Client: The target is a chitosanase from actinomycetes, an enzyme that cleaves chitosan. Its sequence is MSQGKKDGVGALGQFIYFDALVMHGPGSDHASFGGIRATARKHASPPSEGGDETEWLNAVLDARVKVVREEAAHDDTSRVDTEQRTFLKARNLDLRTPLVWRTYGDRYEIS

The starting minibinder is MSETEKHLEELKELFGDMYESAKETGVNPPNVVELLRKSQEAAAEKYPDSYVSLDEIKKIFRLFER

This is the structural model for those sequences.
Amino acid sequence: MSQGKKDGVGALGQFIYFDALVMHGPGSDHASFGGIRATARKHASPPSEGGDETEWLNAVLDARVKVVREEAAHDDTSRVDTEQRTFLKARNLDLRTPLVWRTYGDRYEIS
Amino acid sequence: MSETEKHLEELKELFGDMYESAKETGVNPPNVVELLRKSQEAAAEKYPDSYVSLDEIKKIFRLFER
Repeated sequence: MSQGKKDGVGALGQFIYFDALVMHGPGSDHASFGGIRATARKHASPPSEGGDETEWLNAVLDARVKVVREEAAHDDTSRVDTEQRTFLKARNLDLRTPLVWRTYGDRYEIS
Repeated sequence: MSETEKHLEELKELFGDMYESAKETGVNPPNVVELLRKSQEAAAEKYPDSYVSLDEIKKIFRLFER
């Protein structure tokens, strides 16, 4: 059972977790996925613990942006700002098409 | 098992659960695969020295592309 299922998040949350795990790595140090998740838990609770999924995922993304801005090599936050938050603001928790987003200034879509 | 292997297993489990979640909600699972592919290809172009190579990520996608 993945961390996404343990936390009770749907496809969007699992996508957010996958991307954070790829980019920041495993473990529990401040800049890892585990550290990002721990920081998010200071501000919201995952759905498995009664929290609101949208609130929780916003807290995860807020925590990730802080880490990204601390790292000179990965200082572009558009994966959060224009990709993942686009879906979250639309409340598209299940990743239903059409999906339209931007990453690093480029536009993408899936119909 | 190495830390890299443990990391890849976590990613595989996450991706598998995401694929199944799409099925449960009536979303076409290949659309989720395409989203991740486009997202990860952009990331690899921008930041080529990430923790997991694009090649390893694509191997995970292949397990579910049917």

What does the site look like?

Consultant: Target helices present a hydrophobic surface around Phe15, Phe18, Leu21 and Val22, beside strands bearing Leu99, Trp101 and Ile110. Charged Asp19, Asp76, Arg79 and Glu83 lie nearby. All structures and effects here come from computation, not experiment. Each mutant is compared with the working design, the best binder so far.

Client: Do glutamine in place of His7 and leucine in place of Met18 make the binder stick better?

Consultant: Yes, predicted binding improves. Both sit in the first helix. Gln7 keeps histidine's hydrogen bond to the target's Leu21 backbone and adds one to Val22's, perhaps through its flexible amide. Leu18 still meets target Gln14 and Phe15, and also reaches Ala11. Either could be responsible, and both enter the working design.

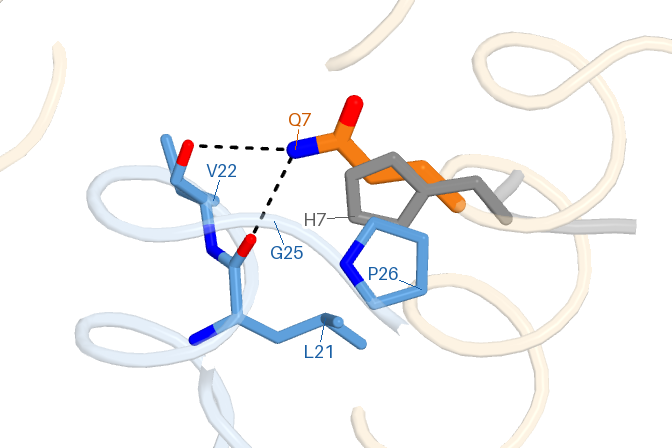
Glutamine in place of His7 near target Leu21, Val22 and Pro26, with the old side chain gray, the new orange and target residues blue. Each close-up shows one of several predicted models, with close polar atoms joined by dashes; only those that persist from model to model count as bonds in the text.

Client: What would you expect from phenylalanine in place of Leu35?

Consultant: Probably weaker binding. This second-helix leucine nestles among target Phe15, Phe87, Leu95, Leu99 and Trp101. The ring keeps those and adds Ile110, but binder Lys38 and Ala42 lose target Tyr108 and Tyr104. Extra bulk may disturb its neighbors.

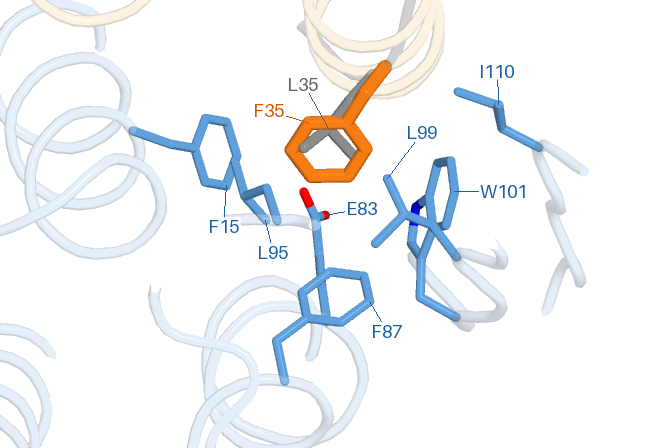
Phenylalanine in place of Leu35, among target Phe15, Phe87 and Trp101.

Client: Would lysine in place of Glu34 strengthen the grip?

Consultant: No, predicted binding stays roughly where it is. Either second-helix side chain leans on target Ile110, suggesting that charge matters little here. Glu34 stays.

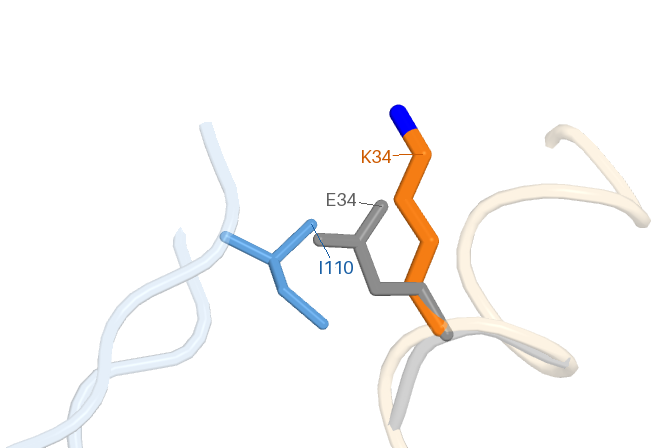
Lysine in place of Glu34, beside target Ile110.

Client: Do threonine in place of Leu14 and alanine in place of Thr25 tighten or loosen the complex?

Consultant: They tighten the modelled complex, and both are kept. In the first helix, Leu14 touches target Ser2, Tyr17, Phe18 and Leu21, while threonine retains only Phe18. Ala25 preserves the contact with target Asp94 and the backbone hydrogen bond to Arg96. Binder Val27 gains Asp94, but the contacts don't really explain the improvement.

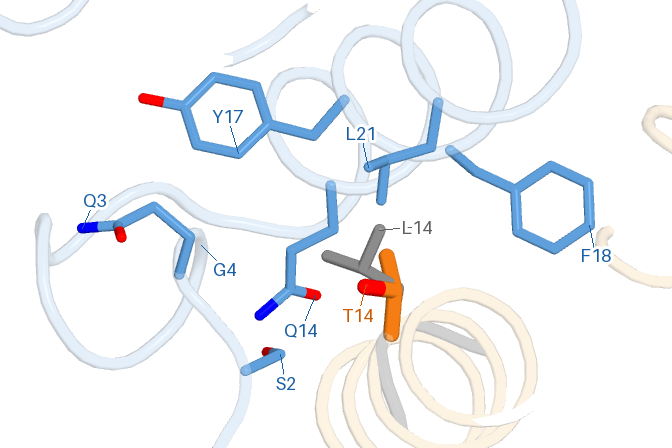
Threonine in place of Leu14, near target Tyr17, Phe18 and Leu21.

Client: With arginine in place of Gln40 and tryptophan in place of Ala43, does the binder hold on as well?

Consultant: No, it is predicted to hold less well. In the second helix, Arg40 turns a hydrogen bond with target Asp19 into a salt bridge, but loses Phe18 and approaches the like-charged Arg79. Trp43 reaches target Val22 and Arg79, where alanine only grazes the surface. Repulsion or crowding could be responsible.

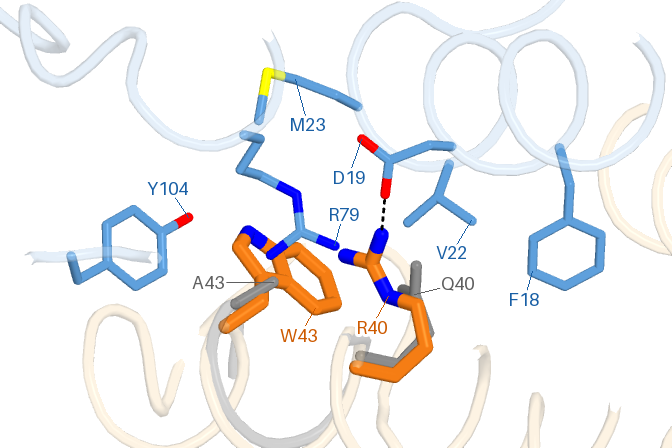
Arginine in place of Gln40 and tryptophan in place of Ala43, near target Asp19, Val22 and Arg79.

Client: Do isoleucine in place of Val27 and phenylalanine in place of Leu36 improve binding?

Consultant: No, predicted binding worsens. Loop residue 27 still meets target Asp94 and Arg96, and second-helix residue 36 still meets Phe15 and Phe18. Binder Leu18 loses target Phe15 and binder Ser21 its hydrogen bond to Gln14, so the larger side chains may push neighbors away.

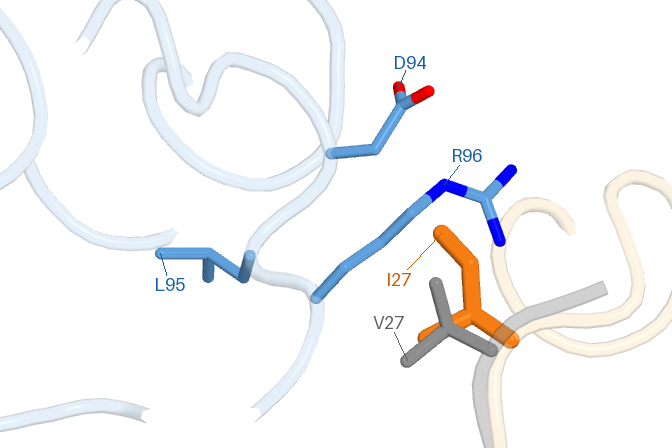
Isoleucine in place of Val27, beside target Asp94 and Arg96.

Client: What should methionine in place of Phe15 and glutamate in place of Leu18 do?

Consultant: Probably weaken binding greatly; no reliable bound arrangement emerges. Binder Phe15 normally rests against target Phe18, and Leu18 against Ala11, Gln14 and Phe15. Burying a charge there would plausibly be costly, though the lost ring may contribute.

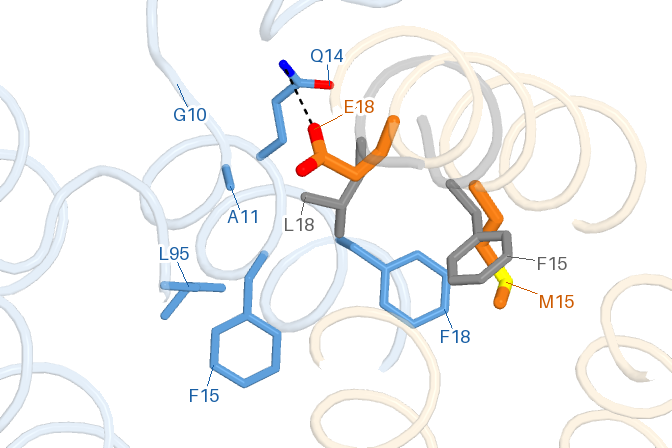
Glutamate in place of Leu18 and methionine in place of Phe15, with target Gln14, Phe15 and Phe18.

Client: Would lysine in place of Thr14 and tryptophan in place of Asp17 strengthen the grip?

Consultant: No, the predicted grip is far weaker, and the binder shifts. Lys14 finds no lasting partner where threonine touches target Phe18. Trp17 abandons aspartate's hydrogen bonds to target Ser2 and lands on Val22, while binder Gln7 loses its hydrogen bonds. The first helix apparently cannot seat this larger pair as before.

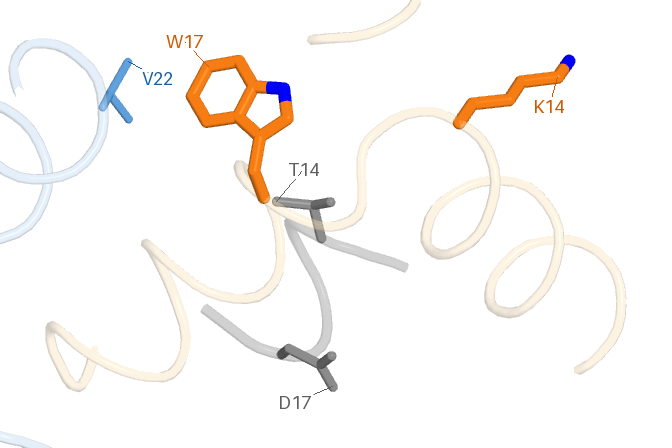
Tryptophan in place of Asp17 and lysine in place of Thr14, with target Val22 and the old binder overlaid on the new pose.

Client: Do isoleucine in place of Leu11 and alanine in place of Ile57 tighten or loosen things?

Consultant: They loosen the modelled complex. Ile11 keeps leucine's partners, target Phe18, Leu21 and Val22, but Ala57 in the third helix no longer reaches Phe18 or Val22. Lost hydrophobic coverage is a likely cause, though isoleucine's different branching could matter.

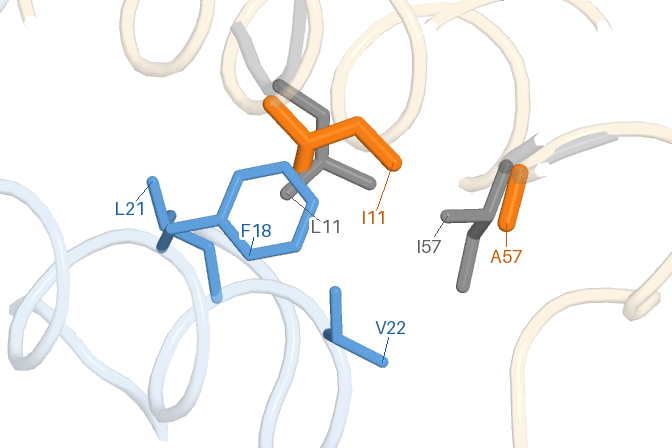
Isoleucine in place of Leu11 and alanine in place of Ile57, around target Phe18, Leu21 and Val22.

Client: With tryptophan in place of Leu11 and serine in place of Glu13, does it hold as well?

Consultant: No, its predicted hold is much poorer. Trp11 meets the same hydrophobic patch, but binder Gln7 loses its hydrogen bonds to the target backbone, perhaps displaced by the large ring. Ser13 bonds to the target's Ser2 backbone instead of Met1's and gives up glutamate's packing against both.

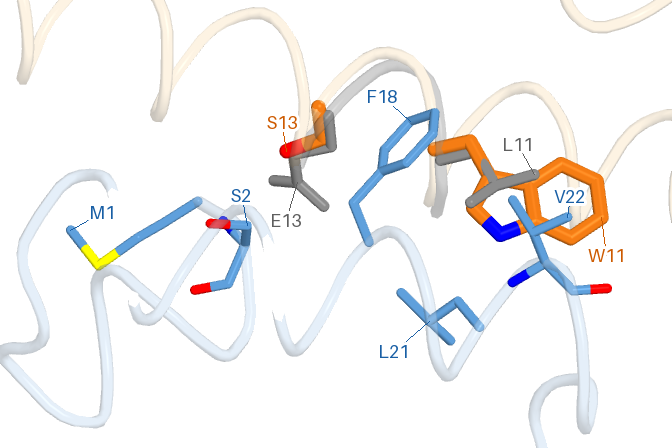
Tryptophan in place of Leu11 and serine in place of Glu13, near target Met1, Ser2, Phe18 and Leu21.

Client: Does serine in place of Asp17 make it stick better?

Consultant: No, predicted binding is about the same, so Asp17 stays. Serine loses the bond to the target's Ser2 backbone but still hydrogen-bonds to that residue and touches Lys5. A small polar group seems sufficient.

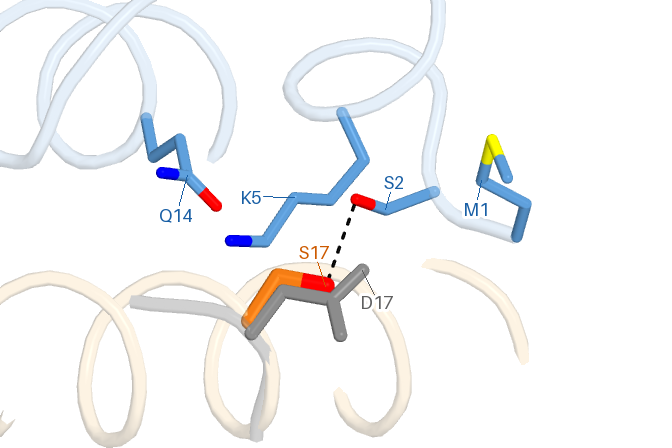
Serine in place of Asp17, near target Ser2 and Lys5.

Client: What do you expect from methionine in place of Phe15 and leucine in place of Asp17?

Consultant: Probably weaker binding. Met15 still touches target Phe18, whereas Leu17 meets Lys5 and Gln14 but cannot supply the hydrogen bonds to Ser2. Either may hurt. Since this mutant still docks with Met15, glutamate at 18 looks the likelier cause of the earlier collapse.

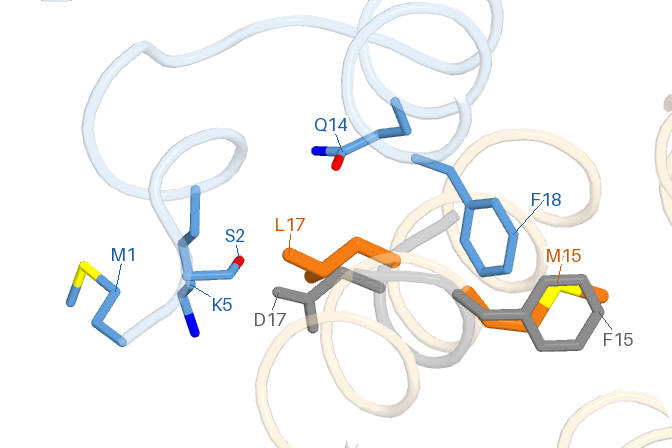
Leucine in place of Asp17 and methionine in place of Phe15, near target Ser2, Lys5 and Phe18.

Client: Would tyrosine in place of Leu18 and phenylalanine in place of Glu34 strengthen the grip?

Consultant: No, the predicted grip weakens. Tyr18 adds target Leu95 to leucine's partners, and Phe34 stays on Ile110. However, binder Leu35 and Lys38 lose target Leu99 and Trp101, suggesting that the added bulk unsettles the second helix.

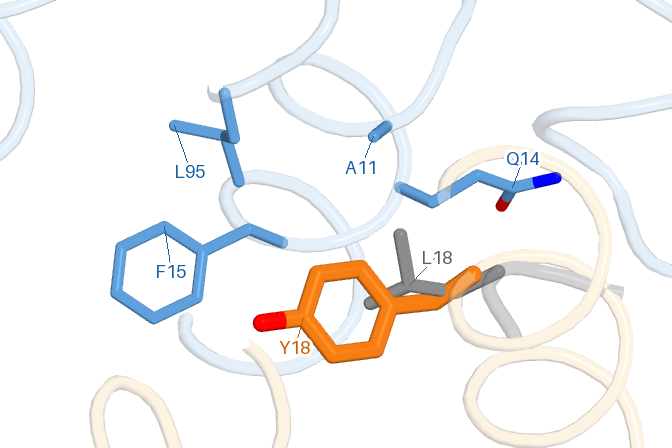
Tyrosine in place of Leu18, among target Ala11, Gln14, Phe15 and Leu95.

Client: Does leucine in place of Ala43 tighten or loosen the complex?

Consultant: It tightens the modelled complex and joins the working design. Alanine hardly reaches target Met23 and Arg79, whereas leucine settles against both. It seems to fill a gap, outweighing some contacts lost by binder Ala42 and Tyr47. The earlier tryptophan may be too large, but its arginine companion obscures that.

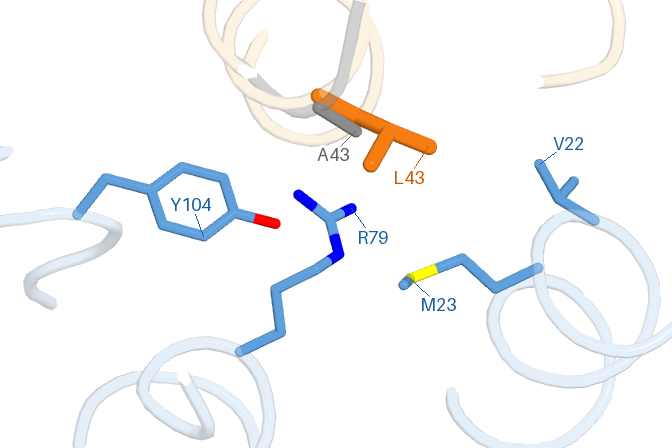
Leucine in place of Ala43, beside target Met23 and Arg79.

Client: With phenylalanine in place of Leu35 and methionine in place of Tyr47, does it hold as well?

Consultant: No, it is predicted to hold far less well. Phe35 again adds target Ile110. In the loop after the second helix, Met47 trades tyrosine's contacts with target His74 and Tyr104 for Met23, and binder Lys46 loses its salt bridge to Asp76. Losing that aromatic support may compound the cost of Phe35.

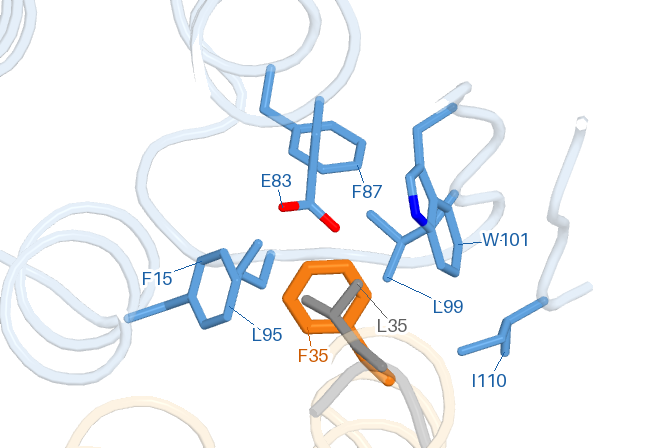
Phenylalanine in place of Leu35, near target Leu99, Trp101 and Ile110.

Client: Do arginine in place of Glu13 and leucine in place of Tyr47 improve binding?

Consultant: No, predicted binding worsens. Arg13 stays against target Met1 and Ser2 but loses the hydrogen bond to Met1's backbone. Leu47 leaves target His74 and Tyr104 and only brushes Met23. This again hints that the ring matters, without isolating it.

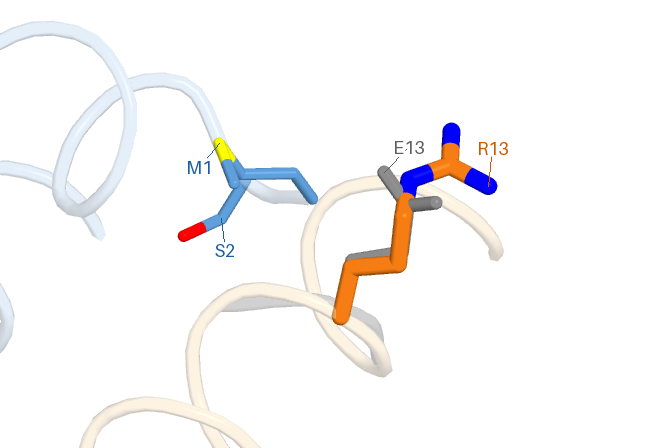
Arginine in place of Glu13, beside target Met1 and Ser2.

Client: What should phenylalanine in place of Leu35 and methionine in place of Gln40 do?

Consultant: Probably nothing much, so neither is kept. Phe35 has leucine's partners here. Met40 loses the hydrogen bond to target Asp19 but still covers Phe18 and Val22. Its hydrophobicity might offset phenylalanine's earlier cost, though the working design has also changed.

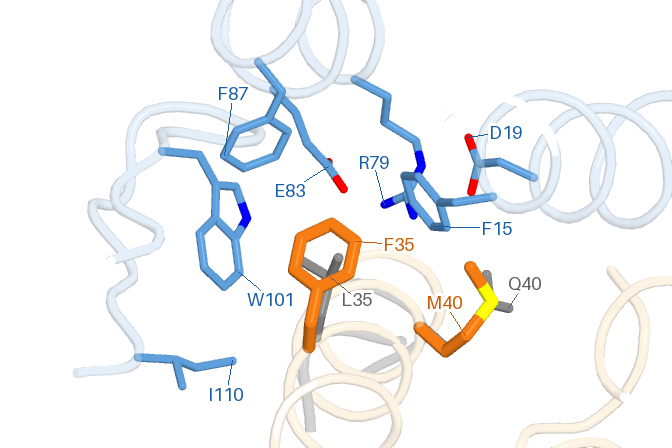
Phenylalanine in place of Leu35 and methionine in place of Gln40, near target Phe15, Asp19 and Trp101.

Client: Would isoleucine in place of Glu10 and isoleucine in place of Val33 strengthen the grip?

Consultant: No, predicted binding barely moves. First-helix Ile10 keeps target Leu21 and gains Pro26, but binder Lys6 loses Pro26, possibly an even trade. Second-helix position 33 has no consistent target partner either way. Neither is kept.

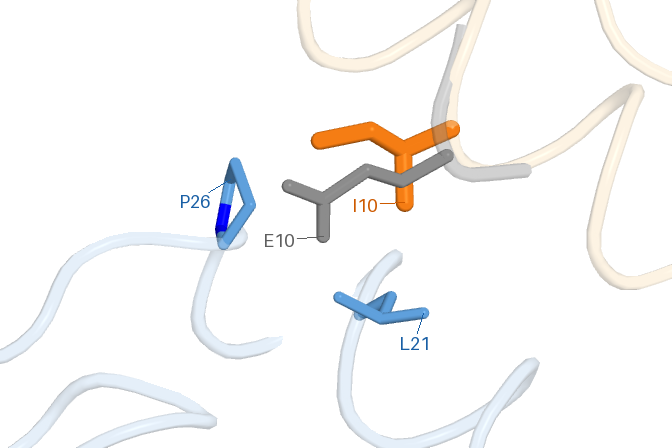
Isoleucine in place of Glu10, near target Leu21 and Pro26.

Client: Which design comes out best overall?

Consultant: The one carrying Gln7, Thr14, Leu18, Ala25 and Leu43, predicted with a confident interface to bind far better than the start: MSETEKQLEELKETFGDLYESAKEAGVNPPNVVELLRKSQEALAEKYPDSYVSLDEIKKIFRLFER

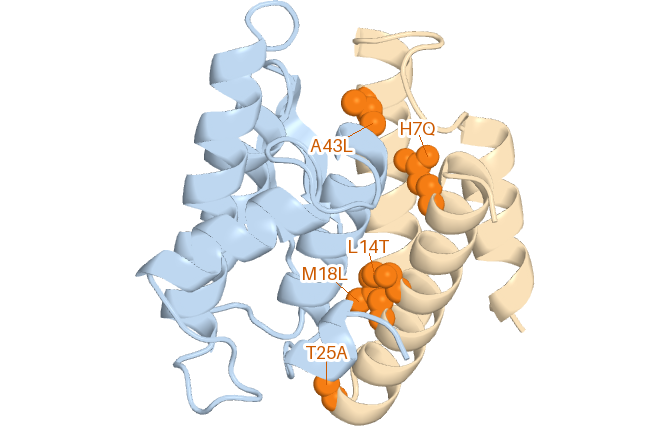
The final complex, with the target pale blue, the binder pale orange and side chains differing from the start as orange spheres.

Client: What does this target want from a binder?

Consultant: The predictions favor moderately sized hydrophobic side chains: binder Leu11 and Ile57 around target Phe18, Leu18 and Leu36 against target Phe15, Leu35 in the aromatic pocket, and Leu43 against Met23 and Arg79. They favor keeping the rings of binder Phe15 and Tyr47, with small residues at 14 and 25.

Around that core, the favored design places hydrogen-bonding groups: Gln7 and Glu13 toward the target backbone, aspartate or serine at 17 toward Ser2, and Ser39 toward Arg79 and Glu83. Binder Lys46 pairs with target Asp76, while position 34 accepts either charge.

They disfavor phenylalanine alone at 35 and, on less certain evidence from paired replacements, charge at 18, arginine at 40 near target Arg79, alanine at 57, and large rings at 11, 17, 18, 36 or 43.